# Shaping a helical minibinder against the restriction enzyme PaeR7I

Target, the type-2 restriction enzyme PaeR7I from Actinomycetes: MTATFEDYDTAVRAFWAGRDLQTQKQIDSGKIDAGTRGSVTGGQHLGPLQDVIAEQFMPLVELGAQVRRTGIIPLPGFYRRAKNWDIVVTYEKILVAAIECKSQVGSFGNNFNNRTEEAIGNAVDLWRGYEAGYVGKVRPWLGFVFVIEHAPKSTSIVRDQGTPVYRTDPVFDNSSYIDRYGILFDRLVRERLYDATCLVSTVSGEGIHDEPVPEVSTHNLTAAITGRVAYIRGLV

Starting binder, 69 residues: GFEELTIAELRENIAFYEAQIARVSRDLAAAKADPDPEERRQGVAMSRAHRAFLRARLRRLQRVLRRKE

Co-folded model of the target and the binder:
Amino acid sequence: MTATFEDYDTAVRAFWAGRDLQTQKQIDSGKIDAGTRGSVTGGQHLGPLQDVIAEQFMPLVELGAQVRRTGIIPLPGFYRRAKNWDIVVTYEKILVAAIECKSQVGSFGNNFNNRTEEAIGNAVDLWRGYEAGYVGKVRPWLGFVFVIEHAPKSTSIVRDQGTPVYRTDPVFDNSSYIDRYGILFDRLVRERLYDATCLVSTVSGEGIHDEPVPEVSTHNLTAAITGRVAYIRGLV
Amino acid sequence: GFEELTIAELRENIAFYEAQIARVSRDLAAAKADPDPEERRQGVAMSRAHRAFLRARLRRLQRVLRRKE
Repeated sequence: MTATFEDYDTAVRAFWAGRDLQTQKQIDSGKIDAGTRGSVTGGQHLGPLQDVIAEQFMPLVELGAQVRRTGIIPLPGFYRRAKNWDIVVTYEKILVAAIECKSQVGSFGNNFNNRTEEAIGNAVDLWRGYEAGYVGKVRPWLGFVFVIEHAPKSTSIVRDQGTPVYRTDPVFDNSSYIDRYGILFDRLVRERLYDATCLVSTVSGEGIHDEPVPEVSTHNLTAAITGRVAYIRGLV
Repeated sequence: GFEELTIAELRENIAFYEAQIARVSRDLAAAKADPDPEERRQGVAMSRAHRAFLRARLRRLQRVLRRKE
């Protein structure tokens, strides 16, 4: 099934509708740490978005595929024993898809490295597990979907420390955190760590605000899933 | 969209959303029982919004199915 922009937009509106303003005020005042609470900042608020993504694999269910959410089918790695992905689609021993859905609301600087390391590390560990034979013989398909708050702190140019001894890639010069996530997710697909990535920005209380990287869009995510579903149907 | 689905595919998607609604309804009941007022408010708000989203998609699927039957 082909998801539309409206399907993703409605899911992002639901992400905001589930957030509690009273709890958010206490996080902003420092009474509760937003960066360490899974129920406050985690994938539970992305349930609607996960539903829109998962339903696109439903054409395979009539063939015997399983569409599962986080914690049901942990995936083996190589550097660690196992990892839970937000959406896992299997057909017998074929890993049809493993997809992560993450969000960032506030705390953009504090979490950029953690999000980068998580995205790279999850993929590298799974690919090494695949090479070692732990996820079957058919090549897995990996996705990463990221929802970031569009706000002054995510759109302003990041002030980098000092003149480094080692030159950095000039693509990051005069960039915001949204720009840096765009570079990250575009490169993750280009380097084949993920078969599809998707970056959307959102304003508090609204749906999708922008899709800053055309190749890392909801349209391209849907097309990539459709292609994977067609490939698996032809294989089985 | 949902209009592209066969009757069999529509029925499978309806069953999928019914199961998700049941799961989220259990999450909502668990959230209402949380003794921490902050966790309770947040869990209830999250589960209610998620269930409303699922119910809206289920209604769309059911309308499409009726048109094809």

The binder laid two helices across a largely helical site. Target Thr10, Ala11, Ala14 and Pro48 formed a mostly nonpolar patch, bordered by the acidic Asp7, Asp51 and Glu55. Target Met1 and Met58 lay toward one end of the site, and a loop bearing Asp20 toward the other.

All structures and binding effects described here were computed, and none has been tested by experiment. Each variant was compared with the template, the best design up to that point, and its edits were kept only if it surpassed that template.

## 1. Positions 5 and 42

With leucine 5 changed to glutamine and glutamine 42 to methionine, affinity was estimated to be lower than the template's. Gln5 still lay against target Met1, although it offered a less hydrophobic partner. Met42, in the second helix, kept the contact with target Thr23 but lost Val40, and binder Met46 gave up its backbone hydrogen bond to target Gly18. Either edit could have been responsible.

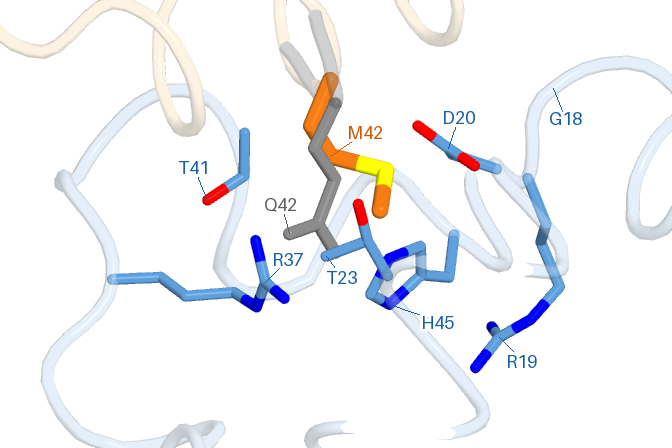
Glutamine 42 (old, gray) to methionine (new, orange), with target residues in blue, including Asp20, Thr23 and Arg37. The close-ups each come from a single predicted structure, whose polar contacts are dashed; the description keeps to bonds found in a majority of the models.

## 2. Position 46

Under methionine 46 to alanine, predicted binding was essentially unaffected. Alanine lost the packing against target His45 but retained Gln44 and the backbone hydrogen bond to Gly18, suggesting that the long side chain contributed little.

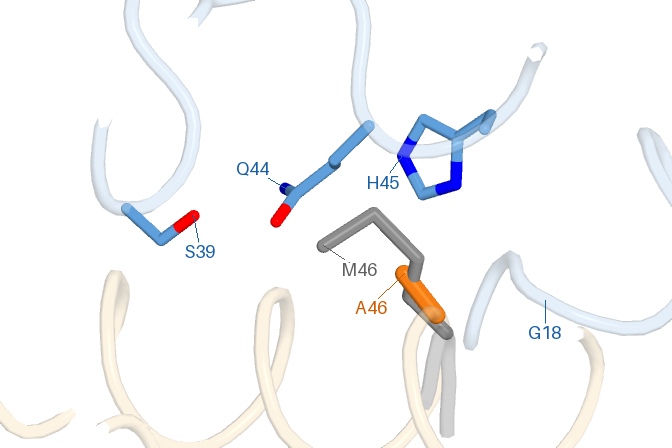
Methionine 46 to alanine, near target Gly18, Gln44 and His45.

## 3. Position 2

In the phenylalanine 2 to arginine variant, the modeled interaction was greatly weakened. Arg2, in the binder's opening loop, still touched target Met1 and added a salt bridge to Asp7. However, two backbone hydrogen bonds disappeared, from binder Gly1 to target Thr2 and from binder Met46 to target Gly18. The aromatic ring may have seated the loop in a way that an extra ion pair could not.

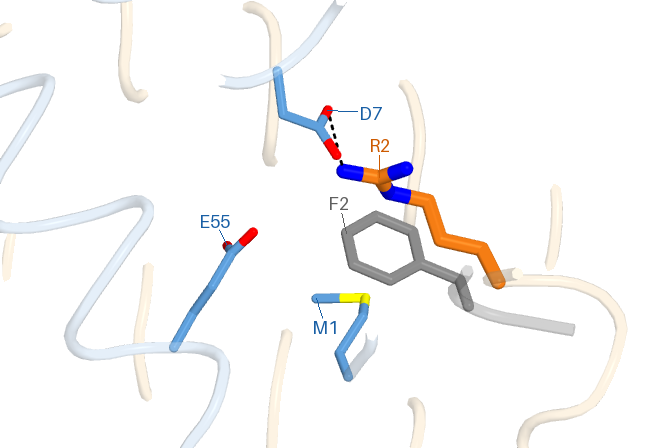
Phenylalanine 2 to arginine, near target Met1, Asp7 and Glu55.

## 4. Positions 23 and 42

Changing arginine 23 to methionine and glutamine 42 to glycine gave an estimated affinity far below the template's. Met23 removed a like-charge approach to target Arg69 but made no lasting contact. Gly42 surrendered the packing on target Thr23 and Val40, and binder Glu39 lost its salt bridge to target Arg37. Glycine can also destabilize a helix, though the two edits' effects were not separated.

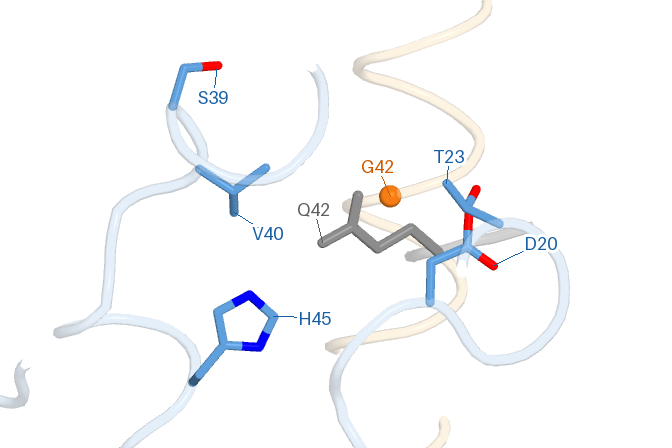
Glutamine 42 to glycine, near target Thr23 and Val40.

## 5. Position 57

Under arginine 57 to leucine, binding was predicted to be much worse. From the second helix, Arg57 had formed salt bridges with both target Asp7 and Glu55, which leucine cannot do. The variant could not be placed on the target with confidence, suggesting that this double bridge anchored the complex.

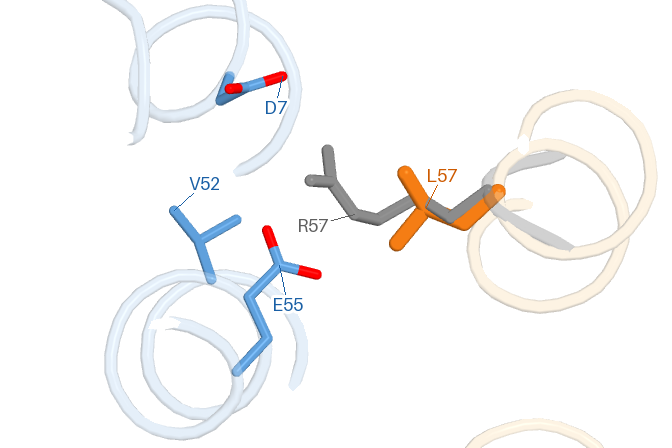
Arginine 57 to leucine, overlaid on the template's pose near target Asp7, Val52 and Glu55.

## 6. Positions 9 and 41

With glutamate 9 changed to valine and arginine 41 to tyrosine, the computed interaction was sharply weakened. Val9 exchanged a like-charge approach to target Glu62 for packing on Pro59. Tyr41 lost arginine's salt bridge to target Asp20 and found no stable partner. The contacts did not establish which edit caused so large a decline.

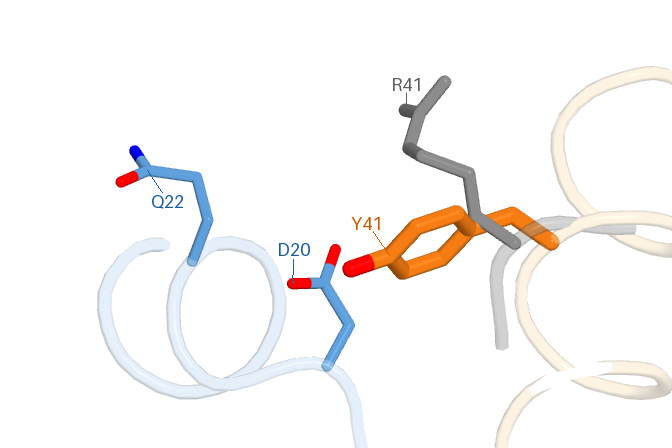
Arginine 41 to tyrosine, near target Asp20 and Gln22.

## 7. Positions 20 and 45

The variant combining glutamine 20 to arginine with alanine 45 to leucine had a higher estimated affinity than the template. Both original residues had only grazed the target. From the first helix, Arg20 formed a salt bridge with target Asp51 and packed against Arg69 despite their like charges. From the second, Leu45 lay against target Gly18, Arg19 and Asp20.

Together the longer side chains apparently filled unused space, outweighing losses that included the salt bridge from binder Glu39 to target Arg37. Neither could be credited alone, and both entered the new template.

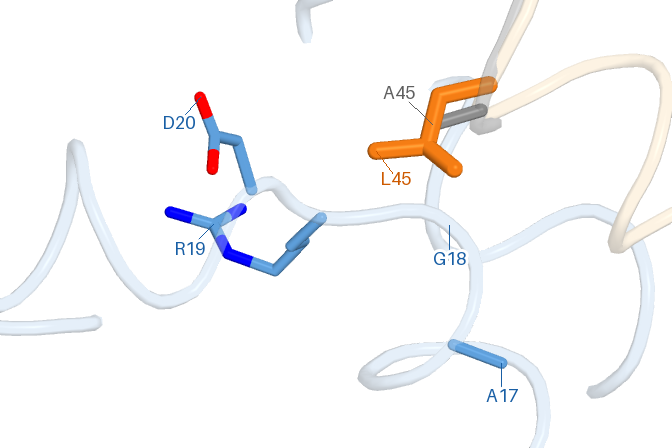
Alanine 45 to leucine, near target Gly18, Arg19 and Asp20.

## 8. Position 8

Under alanine 8 to glycine, predicted binding was about the same. Neither residue, near the start of the first helix, made a persistent target contact. A hydrogen bond appeared between binder Glu4 and target Thr2 without evident benefit.

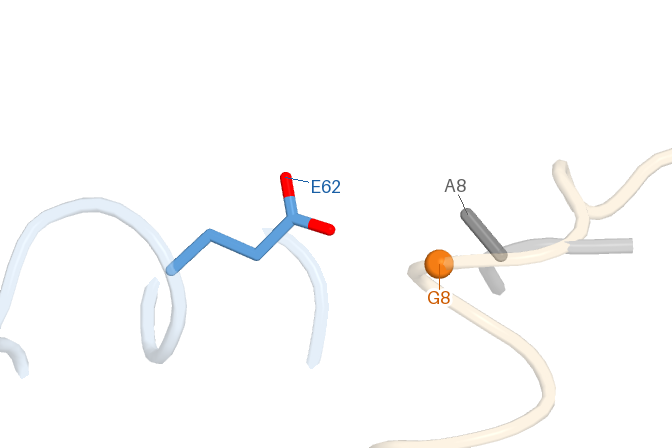
Alanine 8 to glycine, shown with target Glu62.

## 9. Position 13

In the asparagine 13 to threonine variant, the modeled interaction was strengthened. Asn13, in the first helix, had by now only brushed target Glu55 and Met58. Thr13 packed on Met58, plausibly because its methyl group suited that nonpolar side chain better than an amide did. Binder Glu4 also gained hydrogen bonds to target Thr2, and binder Glu9 settled against target Pro59. This variant became the template.

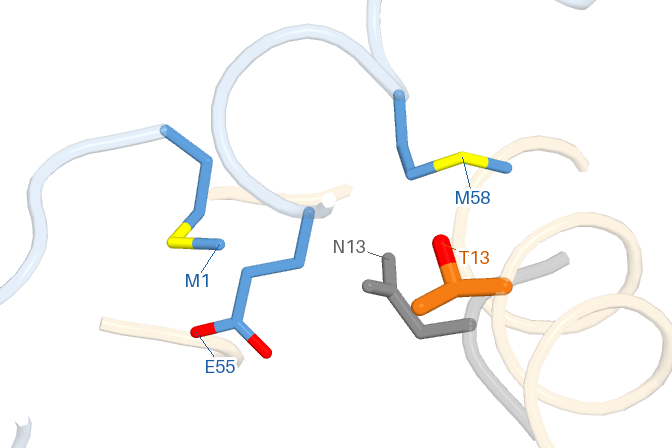
Asparagine 13 to threonine, near target Met1, Glu55 and Met58.

## 10. Position 42

With glutamine 42 changed to leucine, estimated affinity stayed close to the template's. In this background Gln42 made only glancing contact with target Gly18 and Arg37. Leucine packed on target Asp20, but a hydrocarbon probably gained little from so polar a neighbor.

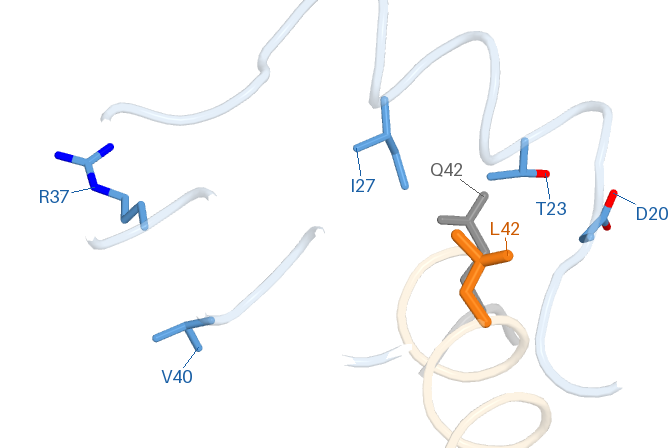
Glutamine 42 to leucine, near target Asp20, Thr23 and Arg37.

## 11. Position 6

Under threonine 6 to tyrosine, binding was predicted to be worse. Thr6 had scarcely reached target Glu62, whereas Tyr6 packed on target Met1, as binder Glu9 and Thr13 now did. Meanwhile, binder Gly1 and Glu4 lost their hydrogen bonds to the backbone of target Thr2, and binder Phe2 left target Glu55. The bulky ring seemed to rearrange the two chains' N-terminal segments at a net cost.

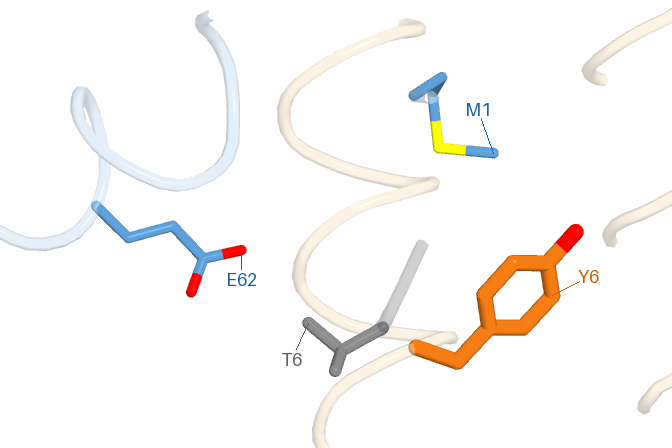
Threonine 6 to tyrosine, near target Met1 and Glu62.

## 12. Positions 46 and 52

In the variant pairing methionine 46 to alanine with alanine 52 to aspartate, the computed interaction was preserved. Ala46 again kept target Gln44 and lost His45. Position 52 engaged the target neither before nor after, which probably explained why its new charge was tolerated.

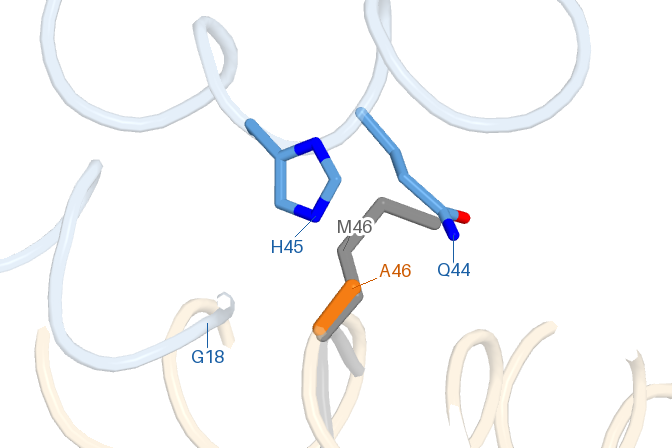
Methionine 46 to alanine in the paired variant, near target Gln44 and His45.

## 13. Positions 16 and 41

Changing phenylalanine 16 to glutamate and arginine 41 to phenylalanine left estimated affinity near the template's. Glu16 retained little of the ring's packing on target Met58, and Phe41 lost the salt bridge to target Asp20. The contacts did not explain this tolerance, but neither interaction appeared indispensable here. Losing the same bridge may therefore not have been the whole story in variant 6, which had a different template.

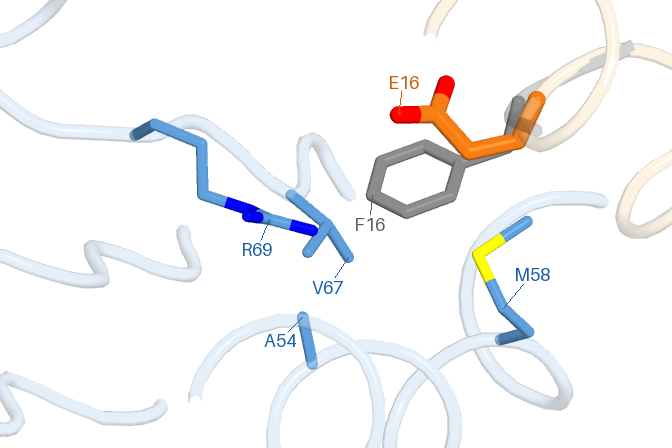
Phenylalanine 16 to glutamate, near target Ala54, Met58 and Arg69.

## 14. Position 46

Under methionine 46 to alanine, now made alone on the current template, predicted binding was practically unchanged. Packing on target Gln44 survived and that on His45 did not, reinforcing the inference that the His45 contact was dispensable.

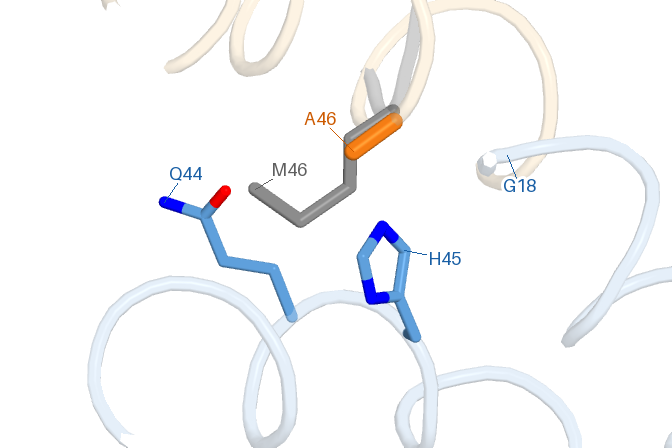
Methionine 46 to alanine as a single edit, near target Gly18, Gln44 and His45.

## 15. Positions 20 and 53

With arginine 20 changed to lysine and phenylalanine 53 to methionine, the modeled interaction was weakened. Lys20 touched target Asp51 without forming the salt bridge, and remained near the positive Arg69 without packing on it. Met53 met the same target residues as the ring had: Thr10, Ala11, Ala14 and Pro48. The lost bridge, a less snug fit by flexible methionine, or both might have been responsible.

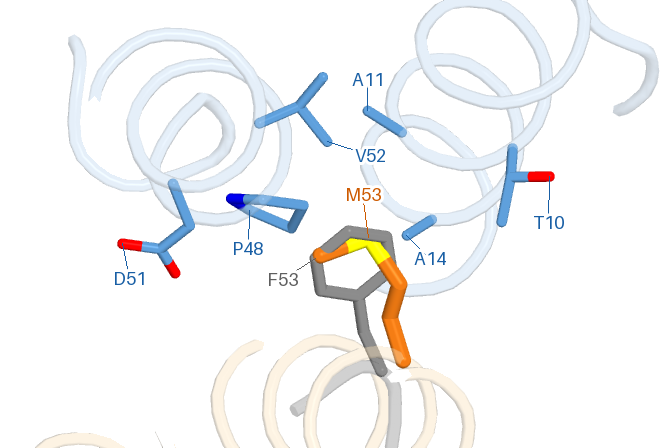
Phenylalanine 53 to methionine, near target Thr10, Ala11, Ala14 and Pro48.

## 16. Position 17

The tyrosine 17 to lysine variant's affinity was estimated to be similar to the template's. Tyr17 had packed on target Asp51 and Glu55 and hydrogen-bonded to the latter. Lysine substituted a salt bridge to Glu55, apparently an even exchange on this acidic surface.

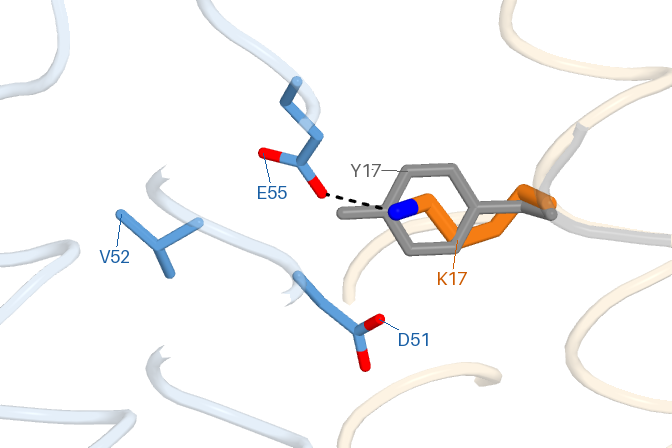
Tyrosine 17 to lysine, near target Asp51 and Glu55.

## The resulting design

The best design was variant 9, which carried asparagine 13 to threonine, glutamine 20 to arginine and alanine 45 to leucine. It was predicted to bind far better than the starting design, with a confidently modeled interface.

Final binder: GFEELTIAELRETIAFYEARIARVSRDLAAAKADPDPEERRQGVLMSRAHRAFLRARLRRLQRVLRRKE

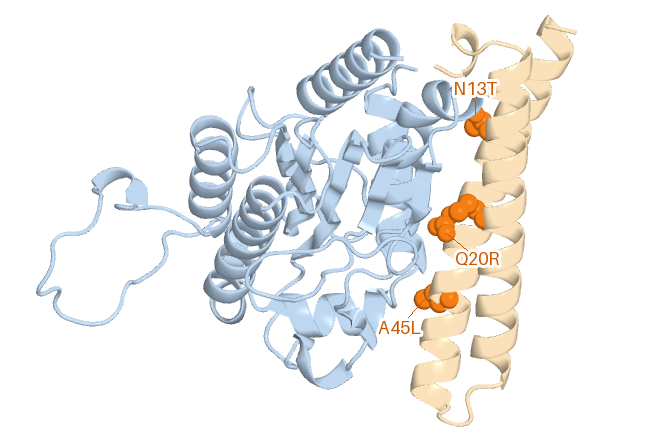
The final complex, with the target pale blue, the binder pale orange and side chains that differ from the start as orange spheres.

## What the target wants from a binder

The predictions favored positive and hydrogen-bonding side chains along the target's acidic residues. Binder Arg57, bridging target Asp7 and Glu55, appeared central, with binder Arg60 also pairing with Asp7. Binder Arg20 and His50 addressed target Asp51, and either tyrosine or lysine at position 17 served target Glu55.

They also favored close packing: binder Phe2 on target Met1, Thr13 on target Met58, and Phe53 on the patch around target Ala14. Leu45 covered the target's Gly18 to Asp20 segment, although its value, like that of Arg20 and Phe53, was assessed only in paired edits. Binder positions 8, 46 and 52 tolerated the replacements tried, as did 16, 41 and 42 on the final template.

The predictions argued against removing the charge at binder position 57, replacing the ring at position 2 with arginine, or adding a bulky ring at position 6. The last two gained contacts yet lowered predicted affinity, and both cost hydrogen bonds to the target's N-terminal backbone.